# Fitting a nanobody to a helical face of a monooxygenase

The site on this antibiotic biosynthesis monooxygenase from Novosphingobium posed a problem of mixed chemistry. Its helices and loops set hydrophobic side chains among charged and polar ones, so a binder had to cover nonpolar surface without stranding groups that need water or a hydrogen-bonding partner. All structures and effects on binding here were computed, with a prediction model judging each interface; none was measured.

Target sequence: MILVIGTFRIPPENLALALPLAERVVHATRAEDGCIAYSYAQDLLDPGLIHVSEKWRDRAALDAHFKTAHMQAWITERASLALHDRAIRVFESDEGVAV

Starting nanobody: QVQLVESGGGVVQPGRSLRLSCAASGSISRLLGMGWYRQAPGKQRELVASIIVKDGKTNYADSVKGRFTISRDNSKNTMYLQMNSLKPEDTAVYYCYAVYLELNPGGLWDGFEYWGQGTQVTVSS

Structure prediction before any mutation:
Amino acid sequence: MILVIGTFRIPPENLALALPLAERVVHATRAEDGCIAYSYAQDLLDPGLIHVSEKWRDRAALDAHFKTAHMQAWITERASLALHDRAIRVFESDEGVAV
Amino acid sequence: QVQLVESGGGVVQPGRSLRLSCAASGSISRLLGMGWYRQAPGKQRELVASIIVKDGKTNYADSVKGRFTISRDNSKNTMYLQMNSLKPEDTAVYYCYAVYLELNPGGLWDGFEYWGQGTQVTVSS
């Protein structure tokens, strides 16, 4: 199983334009084969800070994700909206234990 | 190494037009999108226009909508910015950028941004 965890920033002046585009990529990504979980969330104390949480069946599913039309459009839109300071890590993991 | 070469800047009177060009040297199959930013003296860079390669969708800053048009020649990896009805407020250095799909050092696909050197546009009477 693959976990993708981190953050990125949206300039405050671009939030209104960026959030609908982010919503579209999240919806499309959740329908991909091998996507177990996919979420962007605004930080409660810092509305320009976006938390990323993803779970993928395997590395092949994650690699295929980057070749989808919706992800490639999002990557371009991130640049045009000056999304920045991406700090993302990838982890190999088991299911974990429910608590 | 991706290189971007801008051209078409200059000095024009208000109400006139200019056409900027940006040629990108990277592989066309990995090019995801291109766009223009501008920076006036003492100000931050701001988005002017962008275009997504795969579907041709465009985005414009409100300040340039209806006056500027971004377009791309798919065969030449070249992007254009047609700037009509120029105003003194459009005076800035215009930078093209391109986003390519590449592997990062961690072995994951991601978008990488490349920038040109900039071309000066001056609108004055």
């Amino acid at each position: 199983m693959i976990l993708v965890i981190g953050t990125f920033r949206i300039p405050p002046e671009n939030l209104a334009l960026a959030l609908p585009l982010a919503e579209r990529v999240v919806h499309a990504t959740r329908a991909e084969d091998g996507c177990i979980a996919y979420s962007y969330a605004q930080d409660l104390l810092d509305p320009g800070l976006i938390h990323v949480s993803e779970k993928w069946r395997d590395r092949a599913a994650l690699d295929a994700h980057f070749k989808t039309a919706h992800m490639q459009a999002w990557i371009t839109e991130r640049a045009s909206l000056a999304l920045h300071d991406r700090a993302i890590r990838v982890f190999e993991s088991d299911e974990g234990v429910a608590v | 190494q991706v290189q971007l070469v801008e051209s078409g800047g200059g000095v024009v009177q208000p109400g006139r037009s200019l056409r900027l060009s940006c040629a990108a040297s990277g592989s066309i199959s990995r090019l995801l999108g291109m766009g223009w930013y501008r920076q006036a003296p003492g100000k931050q860079r701001e988005l002017v226009a962008s275009i997504i390669v795969k579907d041709g969708k465009t985005n414009y800053a409100d300040s340039v909508k209806g006056r500027f048009t971004i377009s791309r020649d798919n065969s030449k990896n070249t992007m254009y910015l047609q700037m009509n009805s120029l105003k003194p407020e459009d005076t800035a250095v215009y930078y093209c950028y391109a986003v390519y799909l590449e592997l990062n050092p961690g072995g994951l696909w991601d978008g990488f941004e490349y920038w040109g050197q900039g071309t000066q546009v001056t609108v004055s009477s």

Numbering runs sequentially along each chain, without an antibody scheme. Every edit was made to the binder, starting from the baseline, the best design up to that point.

## Leu32 to Thr, Tyr97 to Ile, Trp109 to Glu

Changing Leu32 to Thr, Tyr97 to Ile and Trp109 to Glu underperformed in silico. Leu32 had rested against target Gln72 and Ile75, and Trp109 against target Phe66, while Tyr97 only grazed the surface. No reliable pose emerged. Lost hydrophobic packing was a plausible cause, though no edit was isolated.

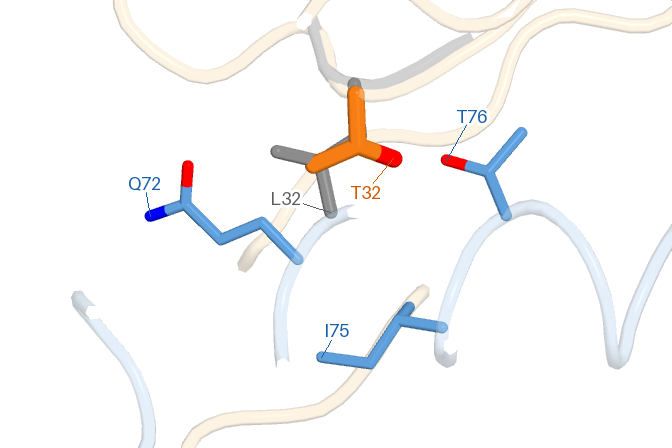
Leu32 to Thr, overlaid on the earlier pose (old side chain gray, new orange), with target Gln72, Ile75 and Thr76 in blue. Throughout, dashed lines are the polar contacts of just the one model drawn; the text counts only contacts that most of the models share.

## Val99 to Ser, Gly107 to Ser, Asp110 to Arg

Val99 to Ser, Gly107 to Ser and Asp110 to Arg left predicted binding about level and were not retained. Asp110's salt bridges to target Arg78 and Arg86 disappeared, as did Gly107's backbone hydrogen bond to target Arg59. In a shifted pose, binder Ser99 and Tyr37 gained hydrogen bonds to target Thr76, perhaps compensating.

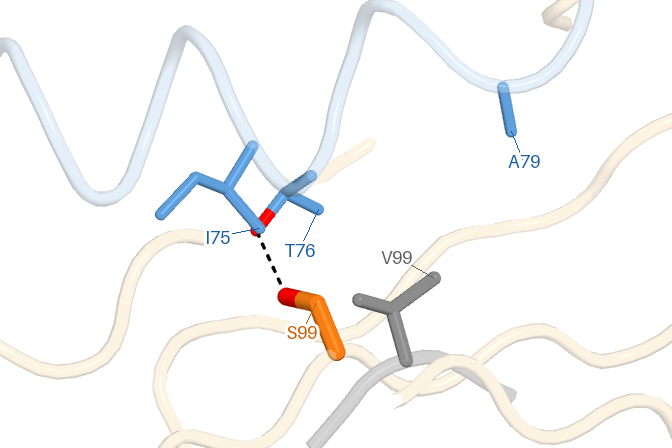
Val99 to Ser, with target Ile75, Thr76 and Ala79.

## Ile52 to Thr, Tyr97 to Val, Gly106 to Ile

The design combining Ile52 to Thr, Tyr97 to Val and Gly106 to Ile came out far behind in the prediction, its placement uncertain. Ile52 had covered target Ala73 and Thr76, which smaller, more polar threonine might do poorly. The other edits could equally have contributed.

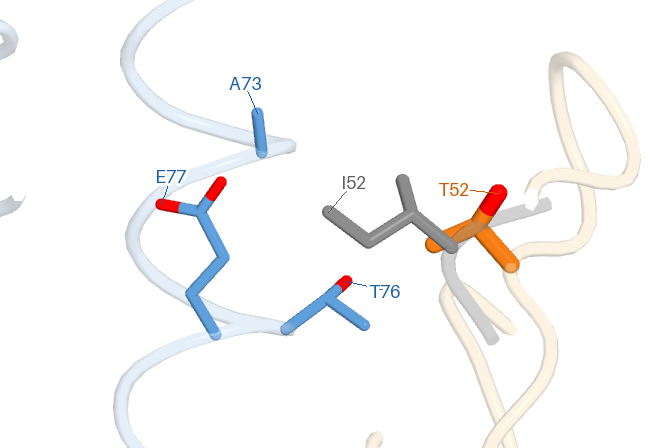
Ile52 to Thr, with target Ala73, Thr76 and Glu77.

## Ile51 to Phe

Ile51 to Phe made little difference in silico and was dropped. Either side chain only brushed target Thr76, so the ring added no real packing.

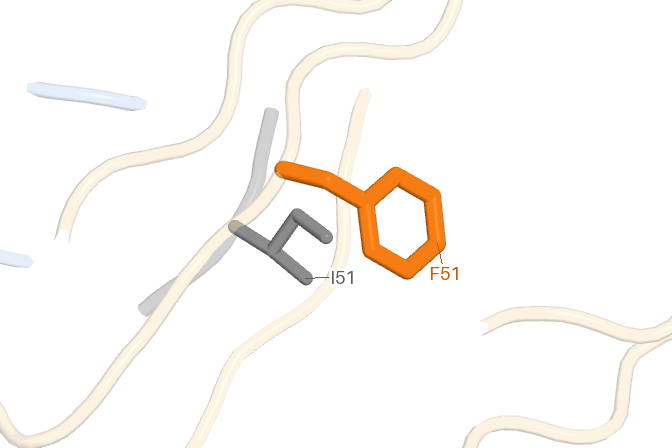
Ile51 to Phe, with no target residue close enough to draw.

## Leu108 to Asp

Leu108 to Asp was predicted to destabilize the complex severely. This CDR3 leucine had nestled against target Leu62 and Val90. The design had no dependable pose, consistent with the cost of stripping water from a carboxylate beside hydrocarbon.

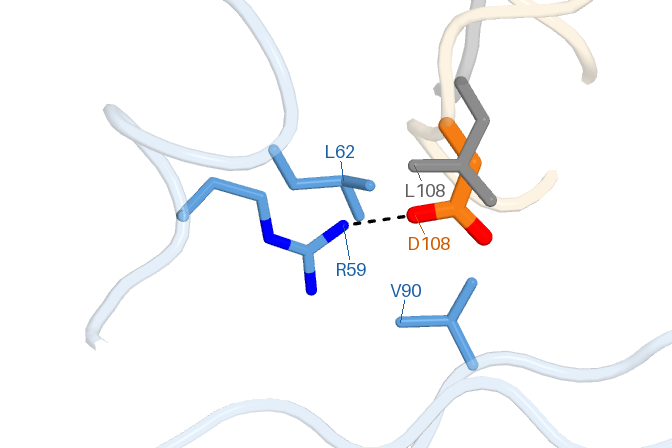
Leu108 to Asp, with target Arg59, Leu62 and Val90.

## Leu32 to Ile

Leu32 to Ile outperformed the start in silico and became the baseline. The CDR1 residue still met target Gln72 and Ile75 but lost its backbone hydrogen bond to Thr76. Binder Tyr37 now bonded to that threonine's backbone and binder Ser50 to target Glu77, while binder Asp110 lost its bridge to target Arg78. Binder Lys57 also no longer sat near the like-charged target Arg24. Branching closer to the backbone may have reseated the interface.

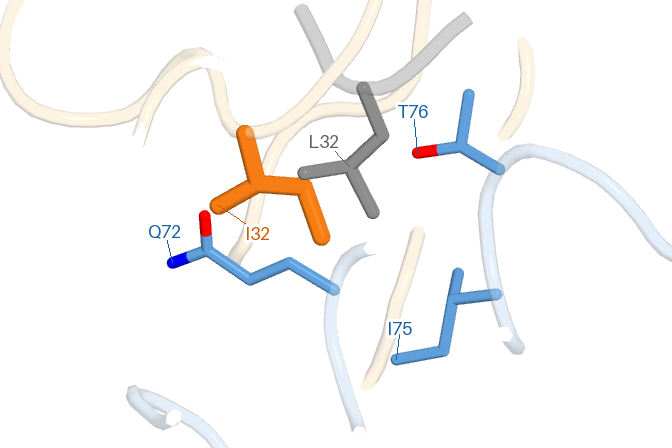
Leu32 to Ile, with target Gln72, Ile75 and Thr76.

## Leu101 to Tyr

With Leu101 to Tyr, the nanobody was predicted to bind more weakly. Leucine had leaned on target Phe66; tyrosine packed against both Phe66 and Lys67 and hydrogen-bonded to their backbones. However, binder Trp109 lost target Asp63 and Phe66, and binder Ile32 lost target Ile75, suggesting that the larger ring displaced useful neighbors.

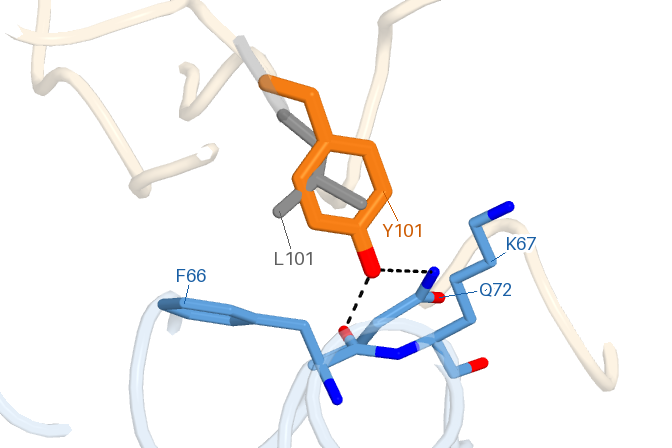
Leu101 to Tyr, with target Phe66, Lys67 and Gln72.

## Ile32 to Leu, Lys54 to Ala, Trp109 to Leu

Ile32 to Leu, Lys54 to Ala and Trp109 to Leu roughly tied in the prediction, leaving the baseline in place. Ala54 preserved lysine's packing against target Ala69 and backbone hydrogen bond to Gln72, so neither needed a long side chain. Leu32 lost target Ile75, and Leu109 lost target Phe66 and Lys67. The contacts did not explain why this was tolerated.

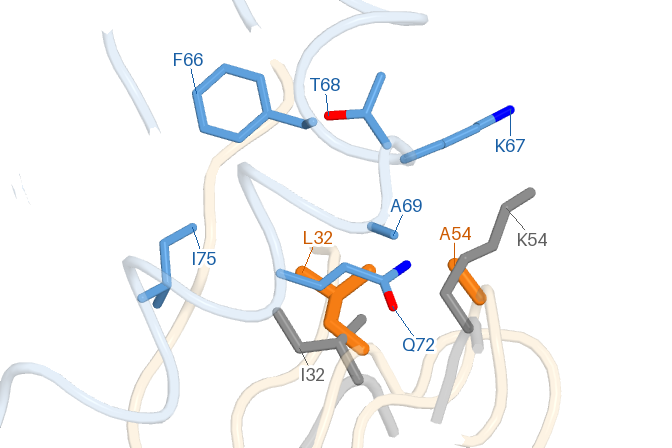
Lys54 to Ala and Ile32 to Leu, with target Phe66 through Ala69, Gln72 and Ile75.

## Leu101 to Lys

Leu101 to Lys underperformed badly in silico, yielding no trustworthy pose. A charged amine was probably a poor substitute for leucine's hydrocarbon tip against target Phe66.

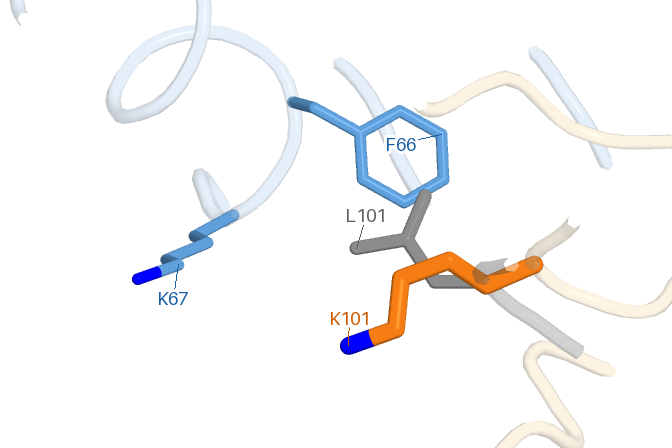
Leu101 to Lys, with target Phe66 and Lys67.

## Asp110 to Arg

Asp110 to Arg alone was predicted to bind about as tightly as the baseline and was not adopted. The salt bridge to target Arg86 vanished and arginine found no lasting partner. The ion pair apparently contributed little, as is common where water competes.

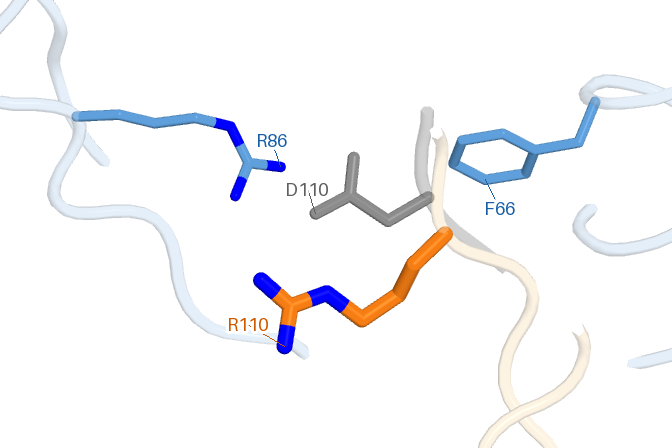
Asp110 to Arg, with target Phe66 and Arg86.

## Val53 to Ala, Leu101 to Tyr, Gly107 to Ser

Together, Val53 to Ala, Leu101 to Tyr and Gly107 to Ser came out ahead in the prediction and were carried forward. Tyr101 exchanged leucine's packing on target Phe66 for hydrogen bonds to that residue's backbone and to Gln72. Ser107 gave up the backbone bond to target Arg59, and position 53 remained marginal. Binder Gln44, Val99 and Trp109 gained contacts with target Asn14, Thr76 and Arg86, respectively, although Trp109 left target Asp63 and Lys67. Since tyrosine alone had underperformed, its companions evidently mattered, perhaps by letting the loops settle differently.

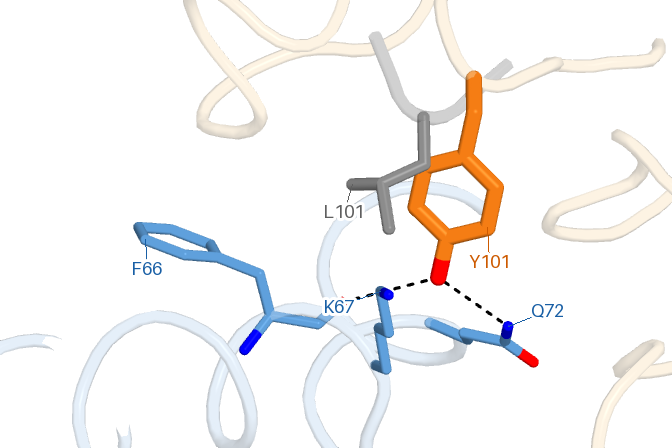
Leu101 to Tyr, with target Phe66, Lys67 and Gln72.

## Glu113 to Phe

Glu113 to Phe was predicted to destabilize the complex greatly. The ring packed against target Ala79, which glutamate had scarcely reached, and binder Tyr97 gained a hydrogen bond to the backbone of target Thr76. Yet binder Tyr37 lost its bonds to the target backbone at Thr76, Glu77 and Ala79, a loss that probably outweighed the gains.

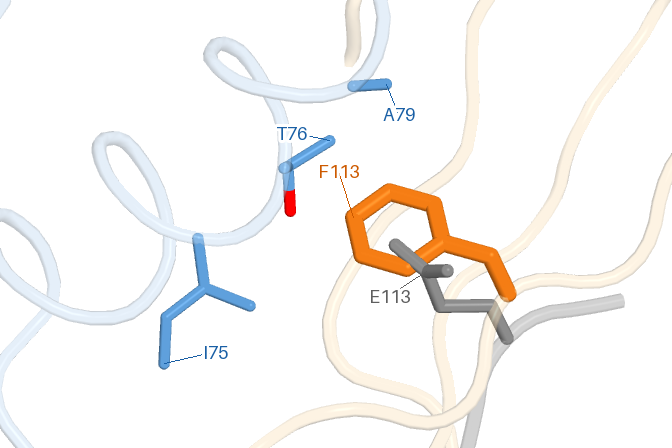
Glu113 to Phe, with target Ile75, Thr76 and Ala79.

## Trp109 to Tyr

Trp109 to Tyr performed comparably in silico, so tryptophan stayed. Tyrosine kept the packing against target Val4, Phe66 and Arg86, lost Ile88, and added hydrogen bonds to target Glu54 and, through its own backbone, Arg78. Either aromatic seemed adequate.

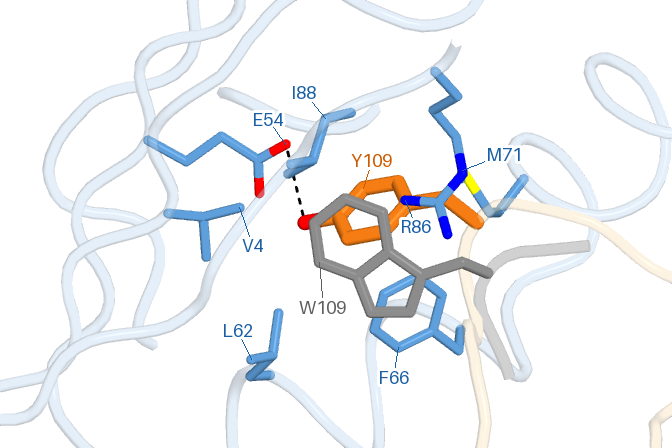
Trp109 to Tyr, with target residues including Val4, Glu54, Phe66, Arg86 and Ile88.

## Leu103 to Pro

The Leu103 to Pro design was predicted to bind more tightly and became the baseline. Neither residue touched the target consistently, so contacts offered no explanation. Proline restricts the backbone and may have favored a suitable CDR3 shape.

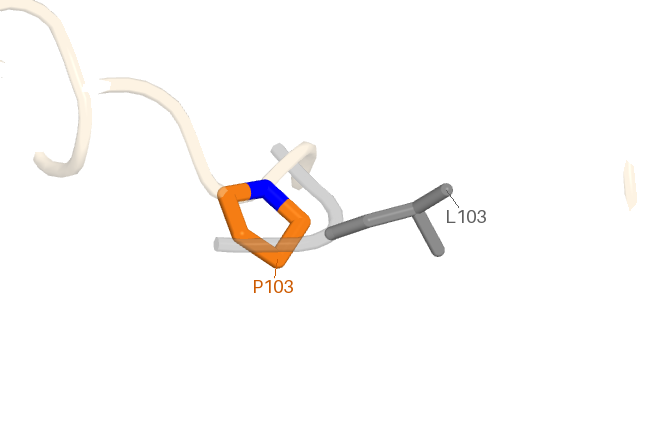
Leu103 to Pro, with the old binder overlaid on the new pose and no target residue close enough to draw.

## Ser50 to Gly

Ser50 to Gly fell far behind in the prediction. Serine had both packed against and hydrogen-bonded to target Glu77. Glycine offers no hydroxyl and loosens the backbone, either of which might explain why the binder could not be placed reliably.

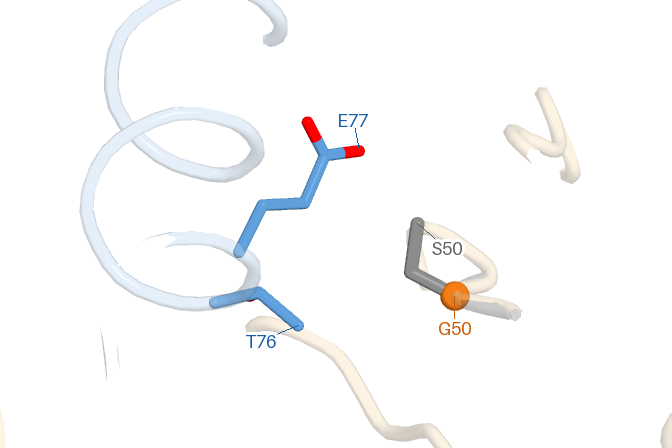
Ser50 to Gly, overlaid on the earlier pose, with target Thr76 and Glu77.

## Ile28 to Val

Ile28 to Val left predicted binding essentially unchanged and was set aside. Neither version of this CDR1 residue made a persistent target contact.

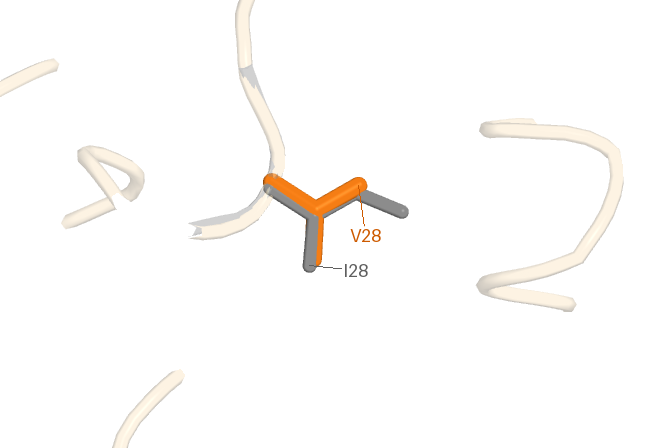
Ile28 to Val, with no target residue close enough to draw.

## Gly33 to Ser

After Gly33 to Ser, the nanobody was predicted to bind far more weakly and lacked a well-defined pose. Glycine had only skimmed target Thr76. A side chain may have crowded that approach or altered the loop's backbone.

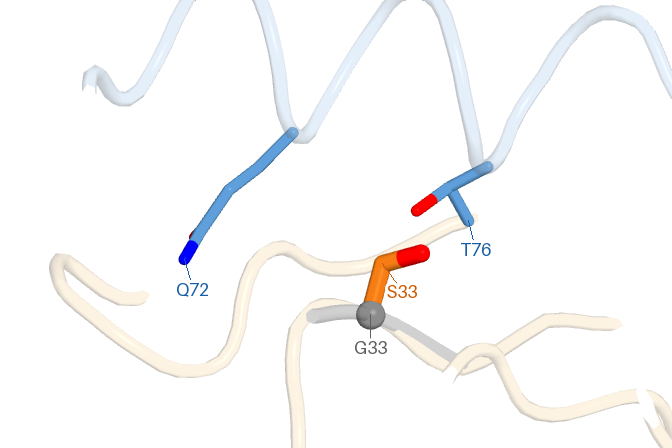
Gly33 to Ser, overlaid on the earlier pose, with target Gln72 and Thr76.

## The resulting design

The best design combined Leu32 to Ile, Val53 to Ala, Leu101 to Tyr, Leu103 to Pro and Gly107 to Ser. It far outperformed the start in silico, with a confidently predicted interface.

Final nanobody: QVQLVESGGGVVQPGRSLRLSCAASGSISRLIGMGWYRQAPGKQRELVASIIAKDGKTNYADSVKGRFTISRDNSKNTMYLQMNSLKPEDTAVYYCYAVYYEPNPGSLWDGFEYWGQGTQVTVSS

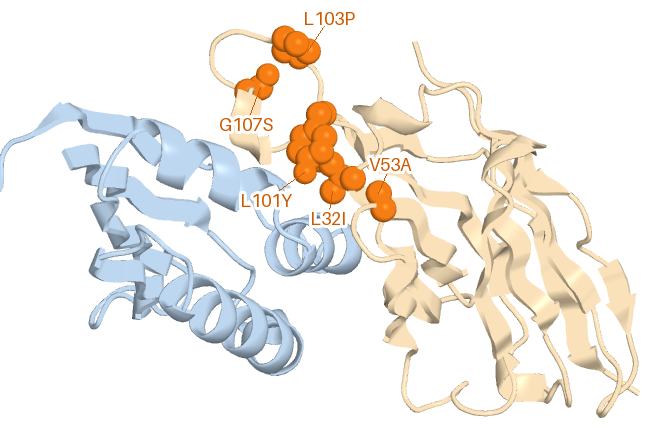
The final complex, with the target pale blue, the binder pale orange and side chains differing from the start as orange spheres.

## What the target asked of a binder

The predictions favored hydrophobic binder residues at 32 and 52 against the target helix from Gln72 to Thr76, with isoleucine ahead of leucine at 32 when compared alone. They also favored an intact polar network, with binder Tyr37 bonding to the target backbone around Glu77 and binder Ser50 to Glu77 itself. Near target Phe66, either tryptophan or tyrosine served at 109, while tyrosine at 101 came out ahead only alongside other edits. Proline was preferred at 103 despite making no steady contact.

The edits to avoid, by these predictions, were charges replacing leucine at 101 or 108, a side chain at Gly33, removal of the Ser50 side chain, and an aromatic ring at 113. The Asp110 salt bridge appeared dispensable, and a new local contact was no guarantee of tighter predicted binding when neighbors lost theirs.